Target, ribonuclease P protein component (FCB group): MGRPNLRLRSEIGNIRQLGQIYRGRWVHVRMGKSEQDQTLISVRRKFGNAVFRNRIRRQIRSICQEIIPQGHPNRLLIIAVGDRSRGVSFADLRADLHNAFSDLQLI

Starting nanobody, numbered sequentially along the chain: DVQLVESGGGLVQPGGSLRLSCAASGFTSSLSAMGWFRQAPGKEREFIGAITLKYDSPFYAVSVKGRFTISRDNSKNTLYLQMNSLRPEDTAVYYCAAAKRVTTRAELYDYWGQGTLVTVSS

Predicted structure:
């Protein structure tokens, strides 16, 4: 495994300070420049157990592949699930991510 | 002004198929989605699915995924709902709607049709 990627850590720091942000009902999406196409998905423990959080991560990755199958060259995305309850559906996430990617000019 | 008119409702046997149409006029570039909702007697309107207008990319509620398909014609003036493997619980008034932002929430849809009744009964 080796040591952590220092460039990725720096890019994460930059995106949280200077990056563009979409704030939706269900998700917040931050975007910044990166040497790698990466999507980091953050689901806080207070939203549910590990099974729930992994399901949400899988749904978000599936939606990203559907909406931007070509990827997002030279961009780092940080997708955080907001304060909403565990009642979020796949369709809810799909709608919110569409608006995010449109507002962030990825589509 | 945006006008939406549904058609194609009727009586169909369980297991059958039905195609609903929504004729749209007065479209503006500010619209981002068209969707289908249904309302059974005594219940709130239920989101069925929607299609993004820029990319013609449909998505669905879990209750109908795999059975219902949303599409648009080449002129993009007509939205369709193809309903297959229909069941008695699909009985409802079906509404076409349009919104400025992509959403599943009925209260955020800006324009609505008058509805068309679908009855699934043996």
């Amino acid at each position: 495994m080796g040591r952590p990627n220092l460039r990725l850590r720096s890019e994460i720091g930059n995106i949280r300070q200077l990056g563009q942000i979409y704030r939706g009902r269900w998700v917040h999406v931050r975007m910044g420049k990166s040497e790698q196409d990466q999507t980091l998905i953050s689901v806080r423990r207070k939203f549910g157990n590990a099974v729930f959080r992994n399901r949400i991560r899988r749904q978000i990755r599936s939606i990203c592949q559907e909406i931007i199958p070509q990827g997002h060259p030279n961009r780092l995305l940080i997708i955080a699930v907001g304060d909403r309850s565990r009642g979020v559906s796949f369709a809810d996430l799909r709608a919110d991510l569409h608006n995010a990617f449109s507002d962030l000019q990825l589509i | 002004d945006v006008q939406l008119v549904e058609s194609g409702g009727g009586l169909v046997q369980p297991g059958g198929s039905l195609r609903l149409s929504c004729a749209a006029s007065g479209f503006t570039s500010s619209l981002s989605a068209m969707g289908w909702f249904r309302q059974a007697p005594g219940k709130e309107r239920e989101f069925i699915g929607a299609i993004t207008l820029k990319y013609d990319s449909p998505f669905y509620a879990v209750s109908v995924k795999g059975r219902f398909t949303i599409s648009r014609d080449n002129s993009k003036n007509t939205l369709y709902l193809q309903m297959n493997s229909l069941r008695p619980e699909d009985t409802a008034v079906y509404y076409c709607a349009a919104a400025k932002r992509v959403t599943t929430r009925a209260e955020l849809y800006d324009y609505w049709g008058q509805g068309t009744l679908v009855t699934v009964s043996s």

Every structure and binding outcome below was computed, and none was measured experimentally.

## Variant 1: V102->L + T104->W

V102->L + T104->W left the binder's predicted hold on the target far looser than that of the starting design, which remained the running best. In the binder's CDR3 loop, V102 had rested against target A95 and H98 and made a backbone hydrogen bond to N99, while T104 had touched target A91 and hydrogen-bonded to D92. The variant could not be placed reliably. Added bulk against this target helix was a plausible cause, but neither mutation could be singled out.

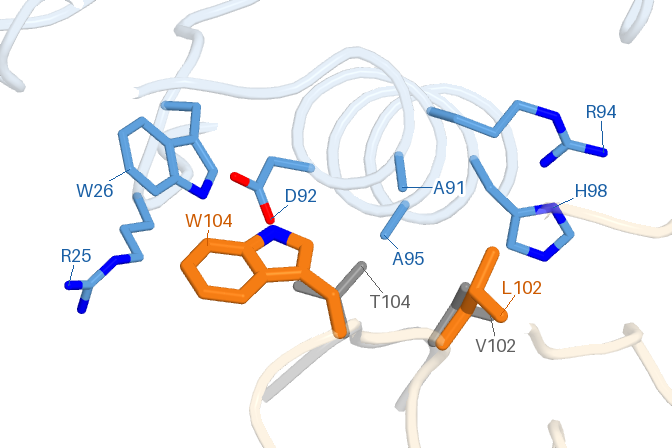
V102->L + T104->W laid onto the earlier pose, with old side chains in gray, new ones in orange and target residues, including A91, D92, A95 and H98, in blue. In every panel, a dashed line is a polar contact in that particular model; the text counts only contacts that most of the models share.

## Variant 2: S57->M + R105->T

With S57->M + R105->T, the binder was predicted to bind more loosely. In CDR2, S57 had hydrogen-bonded to target R94, whereas methionine lay against target E66. In CDR3, threonine removed the like-charge pairing of R105 with target R25, but also most of the contact there. Either loss could have outweighed the relief of repulsion.

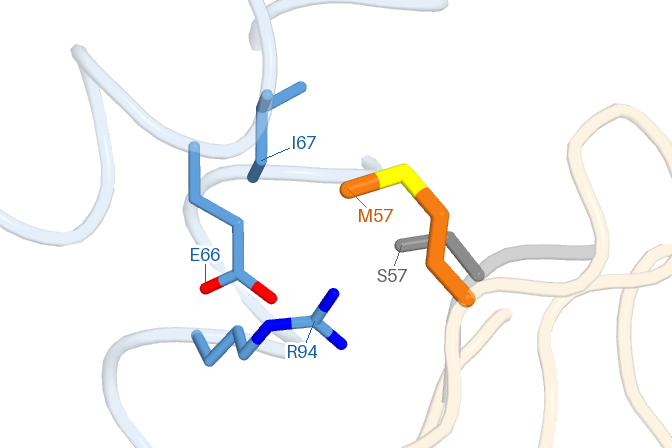
S57->M with target E66, I67 and R94.

## Variant 3: T52->S + V102->F

Against the target, the T52->S + V102->F variant performed far worse in the predictions than the running best. Binder T52 in CDR2 and V102 had both leaned on target H98, and no dependable binding arrangement emerged without them. One mutation removed a methyl group and the other added a ring, and their effects could not be separated.

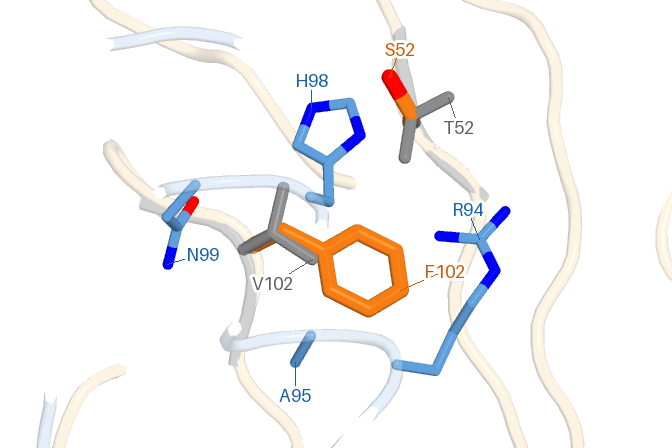
T52->S + V102->F overlaid on the earlier pose, with target R94, A95, H98 and N99.

## Variant 4: V102->I

V102->I made predicted binding much weaker. Isoleucine kept valine's hydrophobic, beta-branched character and added just one carbon, yet the binder's placement became uncertain. This suggested very little spare room beside target A95 and H98.

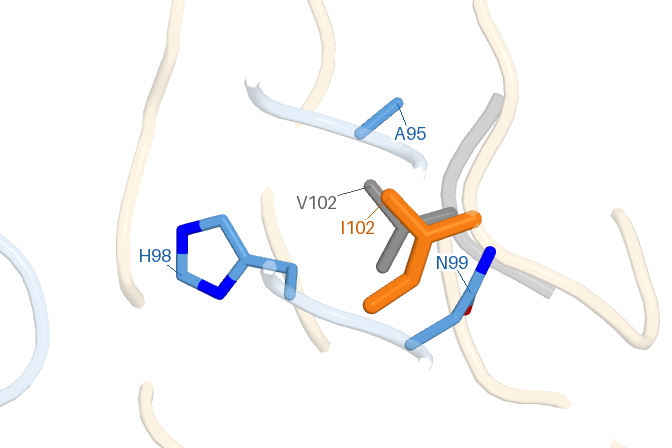
V102->I with target A95, H98 and N99.

## Variant 5: V102->Y

Carrying V102->Y, the binder was expected to attach far less firmly. There was no trustworthy complex from which to read new contacts. A phenol ring probably could not fit where valine had met target A95 and H98, with the loop close enough for a backbone hydrogen bond to target N99.

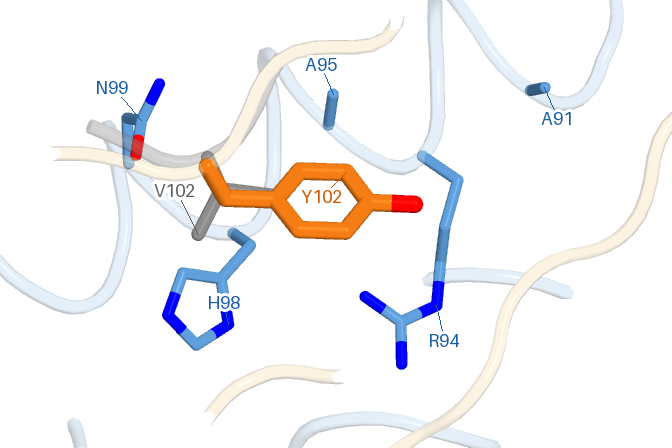
V102->Y laid onto the earlier pose, near target A95, H98 and N99.

## Variant 6: S57->Y

Introducing S57->Y brought a steep decline in predicted binding. Serine had hydrogen-bonded to target R94, and the tyrosine variant found no convincing position on the target. Tyrosine also has a hydroxyl, but carries it much farther from the backbone, presumably too far to stand in for serine's.

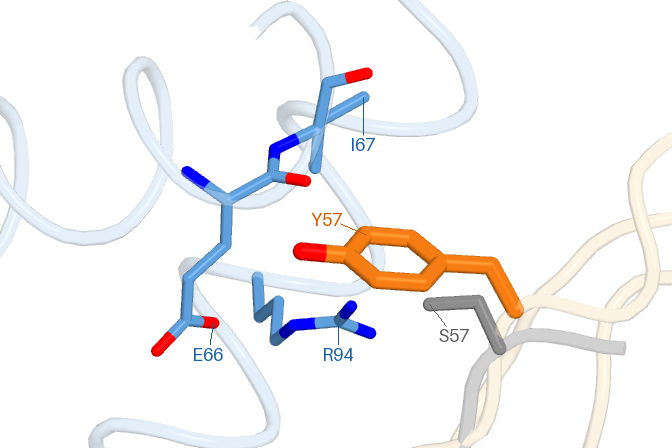
S57->Y with target E66, I67 and R94.

## Variant 7: T103->V

T103->V left the modelled hold far looser than that of the running best. Binder T103 in CDR3 had only grazed target A95, so its contacts did not explain why the variant lacked a reliable placement. Valine has nearly the same shape, which hinted that the threonine hydroxyl might help support the loop.

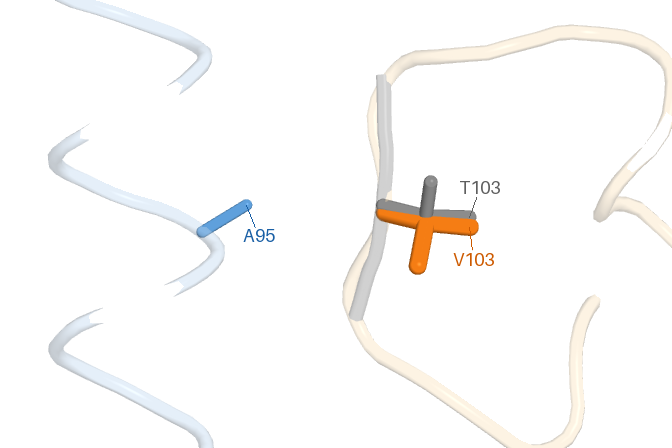
T103->V overlaid on the earlier pose, beside target A95.

## Variant 8: Y55->F

With Y55->F, the binder was predicted to bind more tightly, and this variant became the running best. The CDR2 ring lay against target H98 and I107 both before and after the mutation, so no new partner there accounted for the gain. Removing the hydroxyl may have suited a partly hydrophobic patch, since burying an unpaired polar group is costly.

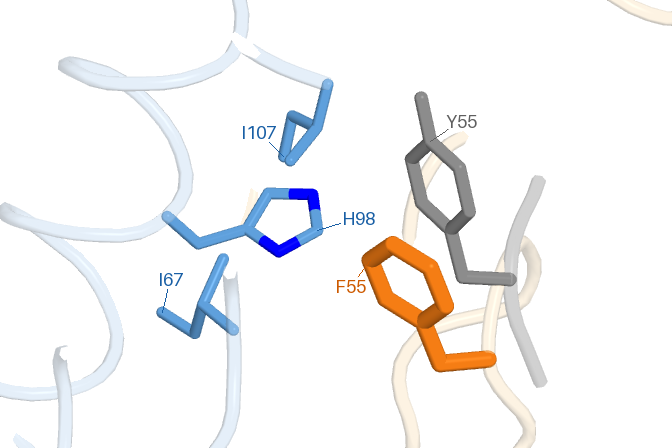
Y55->F with target I67, H98 and I107.

## Variant 9: R101->G + R105->S

The R101->G + R105->S variant performed far worse in the calculations than the running best, which now carried F55. In CDR3, R101 had lain along target N99 and formed a salt bridge with target D103, while R105 had touched target R25. No credible complex resulted. Losing the salt bridge and loosening the loop with glycine were plausible causes, though R105->S could have contributed.

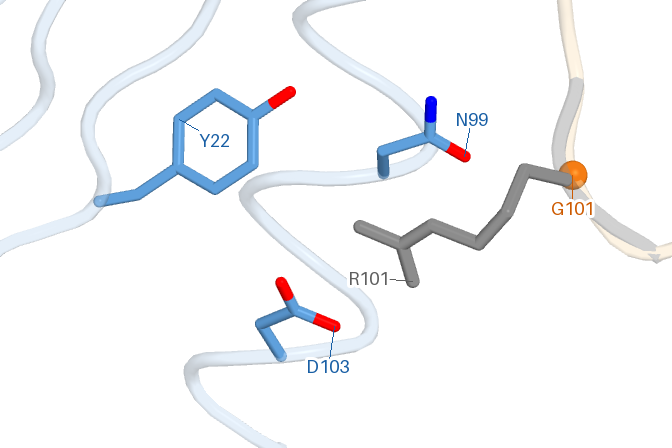
R101->G laid onto the earlier pose, with target Y22, N99 and D103.

## Variant 10: S57->T

S57->T made computed binding weaker. In the running best, binder S57 hydrogen-bonded to both E66 and R94 of the target, but threonine only brushed them. Its extra methyl group probably kept the hydroxyl from reaching the same position.

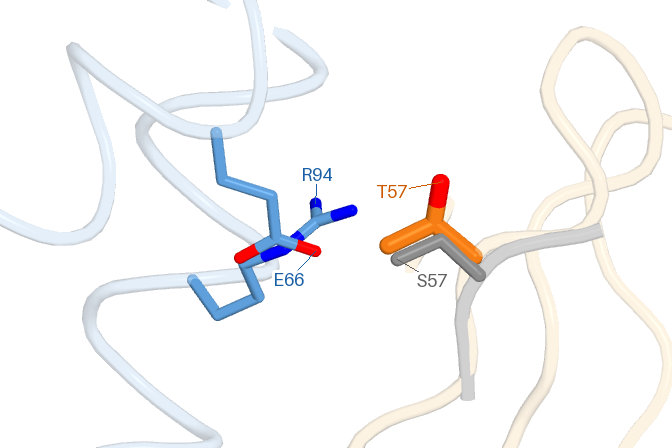
S57->T with target E66 and R94.

## Variant 11: R101->Y + V102->I

Carrying R101->Y + V102->I, the binder was predicted to attach much less firmly. Its position on the target was unresolved. Tyrosine could not reproduce arginine's salt bridge to target D103, but V102->I alone had already been very damaging, so the cost of R101->Y remained unknown.

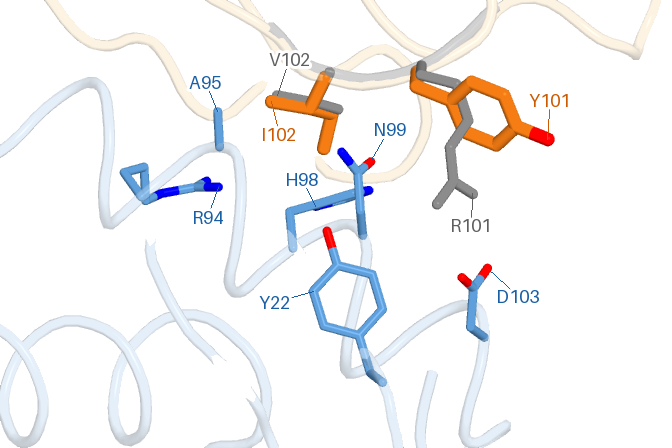
R101->Y + V102->I overlaid on the earlier pose, near target A95, H98, N99 and D103.

## Variant 12: S57->D + R101->S

Introducing S57->D + R101->S produced a large drop in predicted binding. Binder S57 had bridged target E66 and R94, and R101 had paired with target D103. The variant gave no reliable structure of the complex. Aspartate might attract target R94 but could also repel E66, and any such effect was confounded with the loss of the arginine salt bridge.

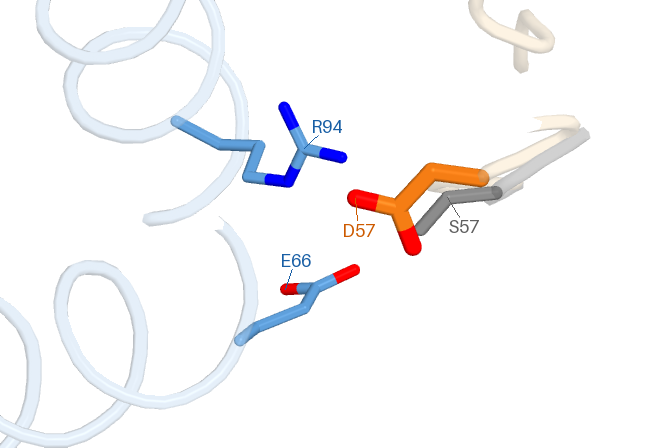
S57->D laid onto the earlier pose, with target E66 and R94.

## Variant 13: F55->L + T104->S

F55->L + T104->S left the predicted hold tighter, and both mutations were carried forward as the new running best. Binder L55 kept the contacts with target H98 and I107 and also reached I67. Binder S104, like threonine before it, touched target A91 and hydrogen-bonded to D92.

Elsewhere in the binder, framework F47 came against target A91, K54 gained hydrogen bonds to target S102 and the backbone of I107, and R105 stopped resting on target R25. A branched leucine may have fitted the hydrophobic patch better than a flat ring, or the smaller serine may have let the binder settle closer. Neither mutation was tested alone.

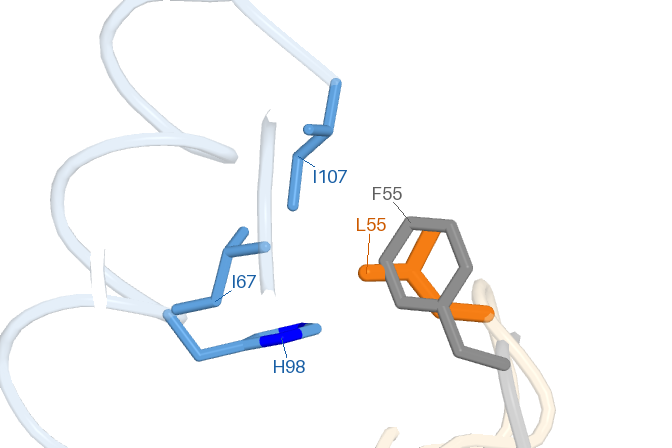
F55->L with target I67, H98 and I107.

## Variant 14: V102->I

On this updated binder, V102->I was predicted to give far looser binding. Isoleucine retained the contacts with target A95 and H98 and the backbone hydrogen bond to N99, and also pressed against N99. However, binder F47 lost its contact with target A91, K54 its hydrogen bond to target S102, and L55 its contact with target H98. The extra carbon appeared to prop the surfaces apart, preserving local contacts at the expense of more distant ones.

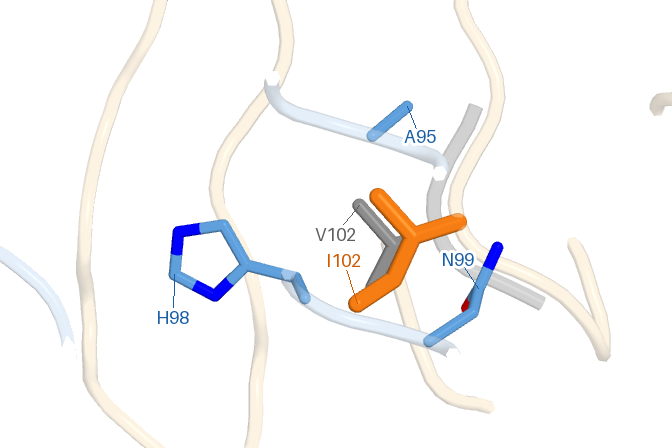
V102->I beside target A95, H98 and N99.

## Variant 15: S57->W + S104->H

Against the target, the S57->W + S104->H variant was computed to perform far worse than the running best. The two serines had hydrogen-bonded to target R94 and D92, respectively, and with rings in their place the binder had no well-defined position. Crowding or lost hydrogen bonds at either site could have been responsible.

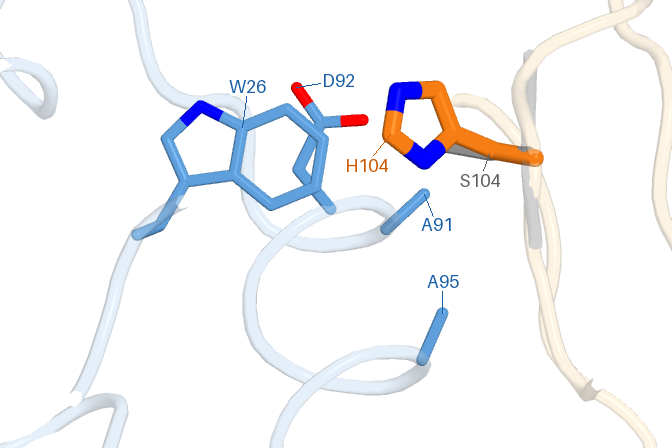
S104->H overlaid on the earlier pose, with target W26, A91, D92 and A95.

## Variant 16: V102->N

V102->N made predicted binding much weaker. The modelled complex was too uncertain to interpret. Asparagine is fairly small, but its polar amide was probably a poor substitute for valine's methyl groups against target A95 and H98. Together with the larger replacements, this suggested that both shape and hydrophobicity mattered here.

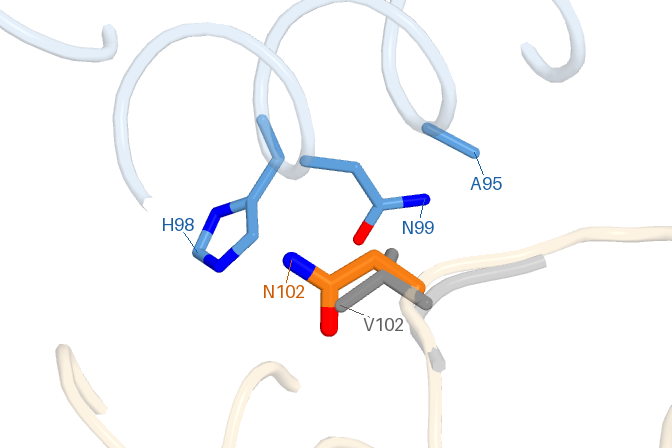
V102->N laid onto the earlier pose, with target A95, H98 and N99.

## Variant 17: F59->A

Carrying F59->A, the binder was expected to attach far less firmly. The CDR2 phenylalanine had spanned target A91, R94 and A95, whereas alanine reached only A91 and R94. Binder F47 and S104 also came away from target A91, and K54 lost its hydrogen bond to target S102. A new backbone hydrogen bond between binder S57 and target R94, and renewed contact of R105 with target R25, did not compensate. The ring seemed to help seat the surrounding interface.

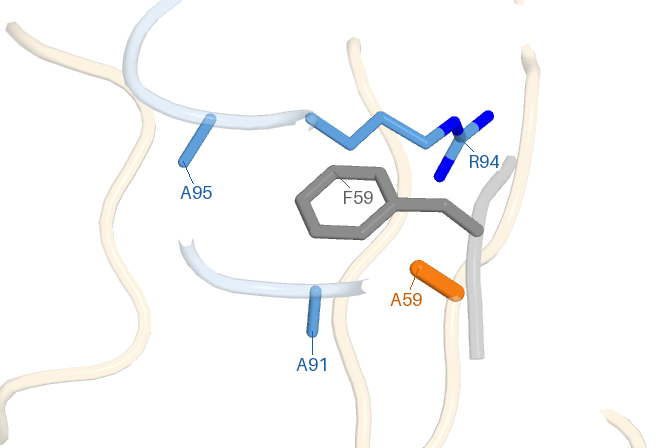
F59->A with target A91, R94 and A95.

## Variant 18: T52->H

Introducing T52->H led to a sharp decline in computed binding. Threonine had sat against target H98, and the histidine variant could not be positioned with confidence. An imidazole ring was probably too large for that space.

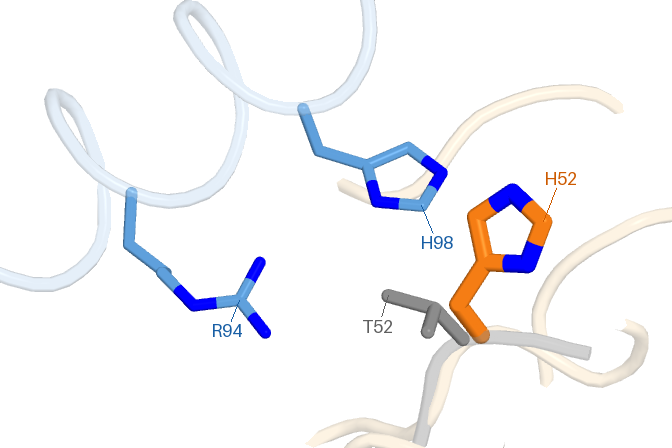
T52->H overlaid on the earlier pose, with target R94 and H98.

## Variant 19: T103->M

T103->M left the predicted hold much looser than that of the running best. Methionine, like threonine, only skimmed target A95, and binder L108 gained a contact with target R25, so the contacts did not explain the decline. As with T103->V, a role for threonine in shaping the loop was possible but unproven.

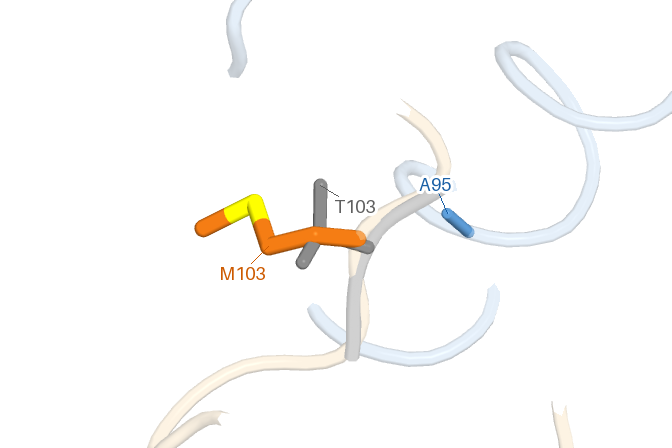
T103->M beside target A95.

## Final design and what the predictions favored

The best design overall: DVQLVESGGGLVQPGGSLRLSCAASGFTSSLSAMGWFRQAPGKEREFIGAITLKLDSPFYAVSVKGRFTISRDNSKNTLYLQMNSLRPEDTAVYYCAAAKRVTSRAELYDYWGQGTLVTVSS

It differed from the start by Y55->L + T104->S and was predicted to bind far better, with moderate confidence in the modelled interface.

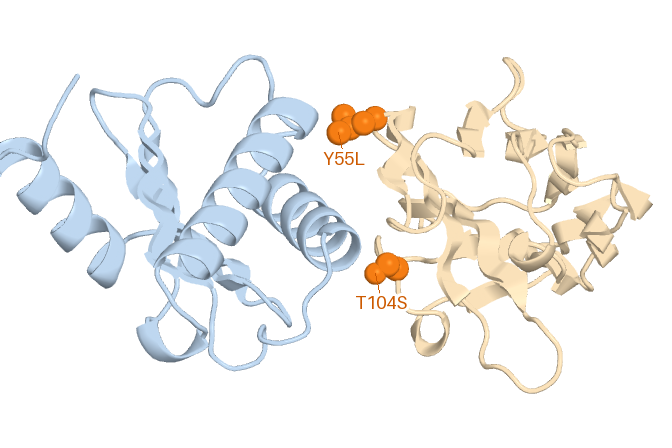
The whole final complex, with the target in pale blue, the binder in pale orange and the side chains from Y55->L + T104->S as orange spheres.

The predictions favored a close fit along the target's helical face from A91 to D103. At its center they favored compact, hydrophobic V102 on the binder against target A95 and H98, flanked by small T52 at H98 and the broad F59 ring across A91, R94 and A95. At binder position 55 they favored a nonpolar side chain, with leucine in the best design meeting target I67, H98 and I107.

Around that core, the preferred design used short hydroxyl side chains, S57 for target R94 and S104 for target D92. Binder K54 hydrogen-bonded to target S102 and the I107 backbone, while R101 and R105 formed salt bridges with target D103 and D92, respectively. Neither arginine was mutated alone, so their individual value remained uncertain.

The predictions disfavored extra bulk at binder positions 52, 57 and 102, where even one added carbon hurt at the latter two. They also disfavored a polar amide in place of V102, removal of the F59 ring, and hydrophobic replacements for T103 despite its slight contact. Rings at binder position 104 fared poorly too, though only ever alongside another mutation.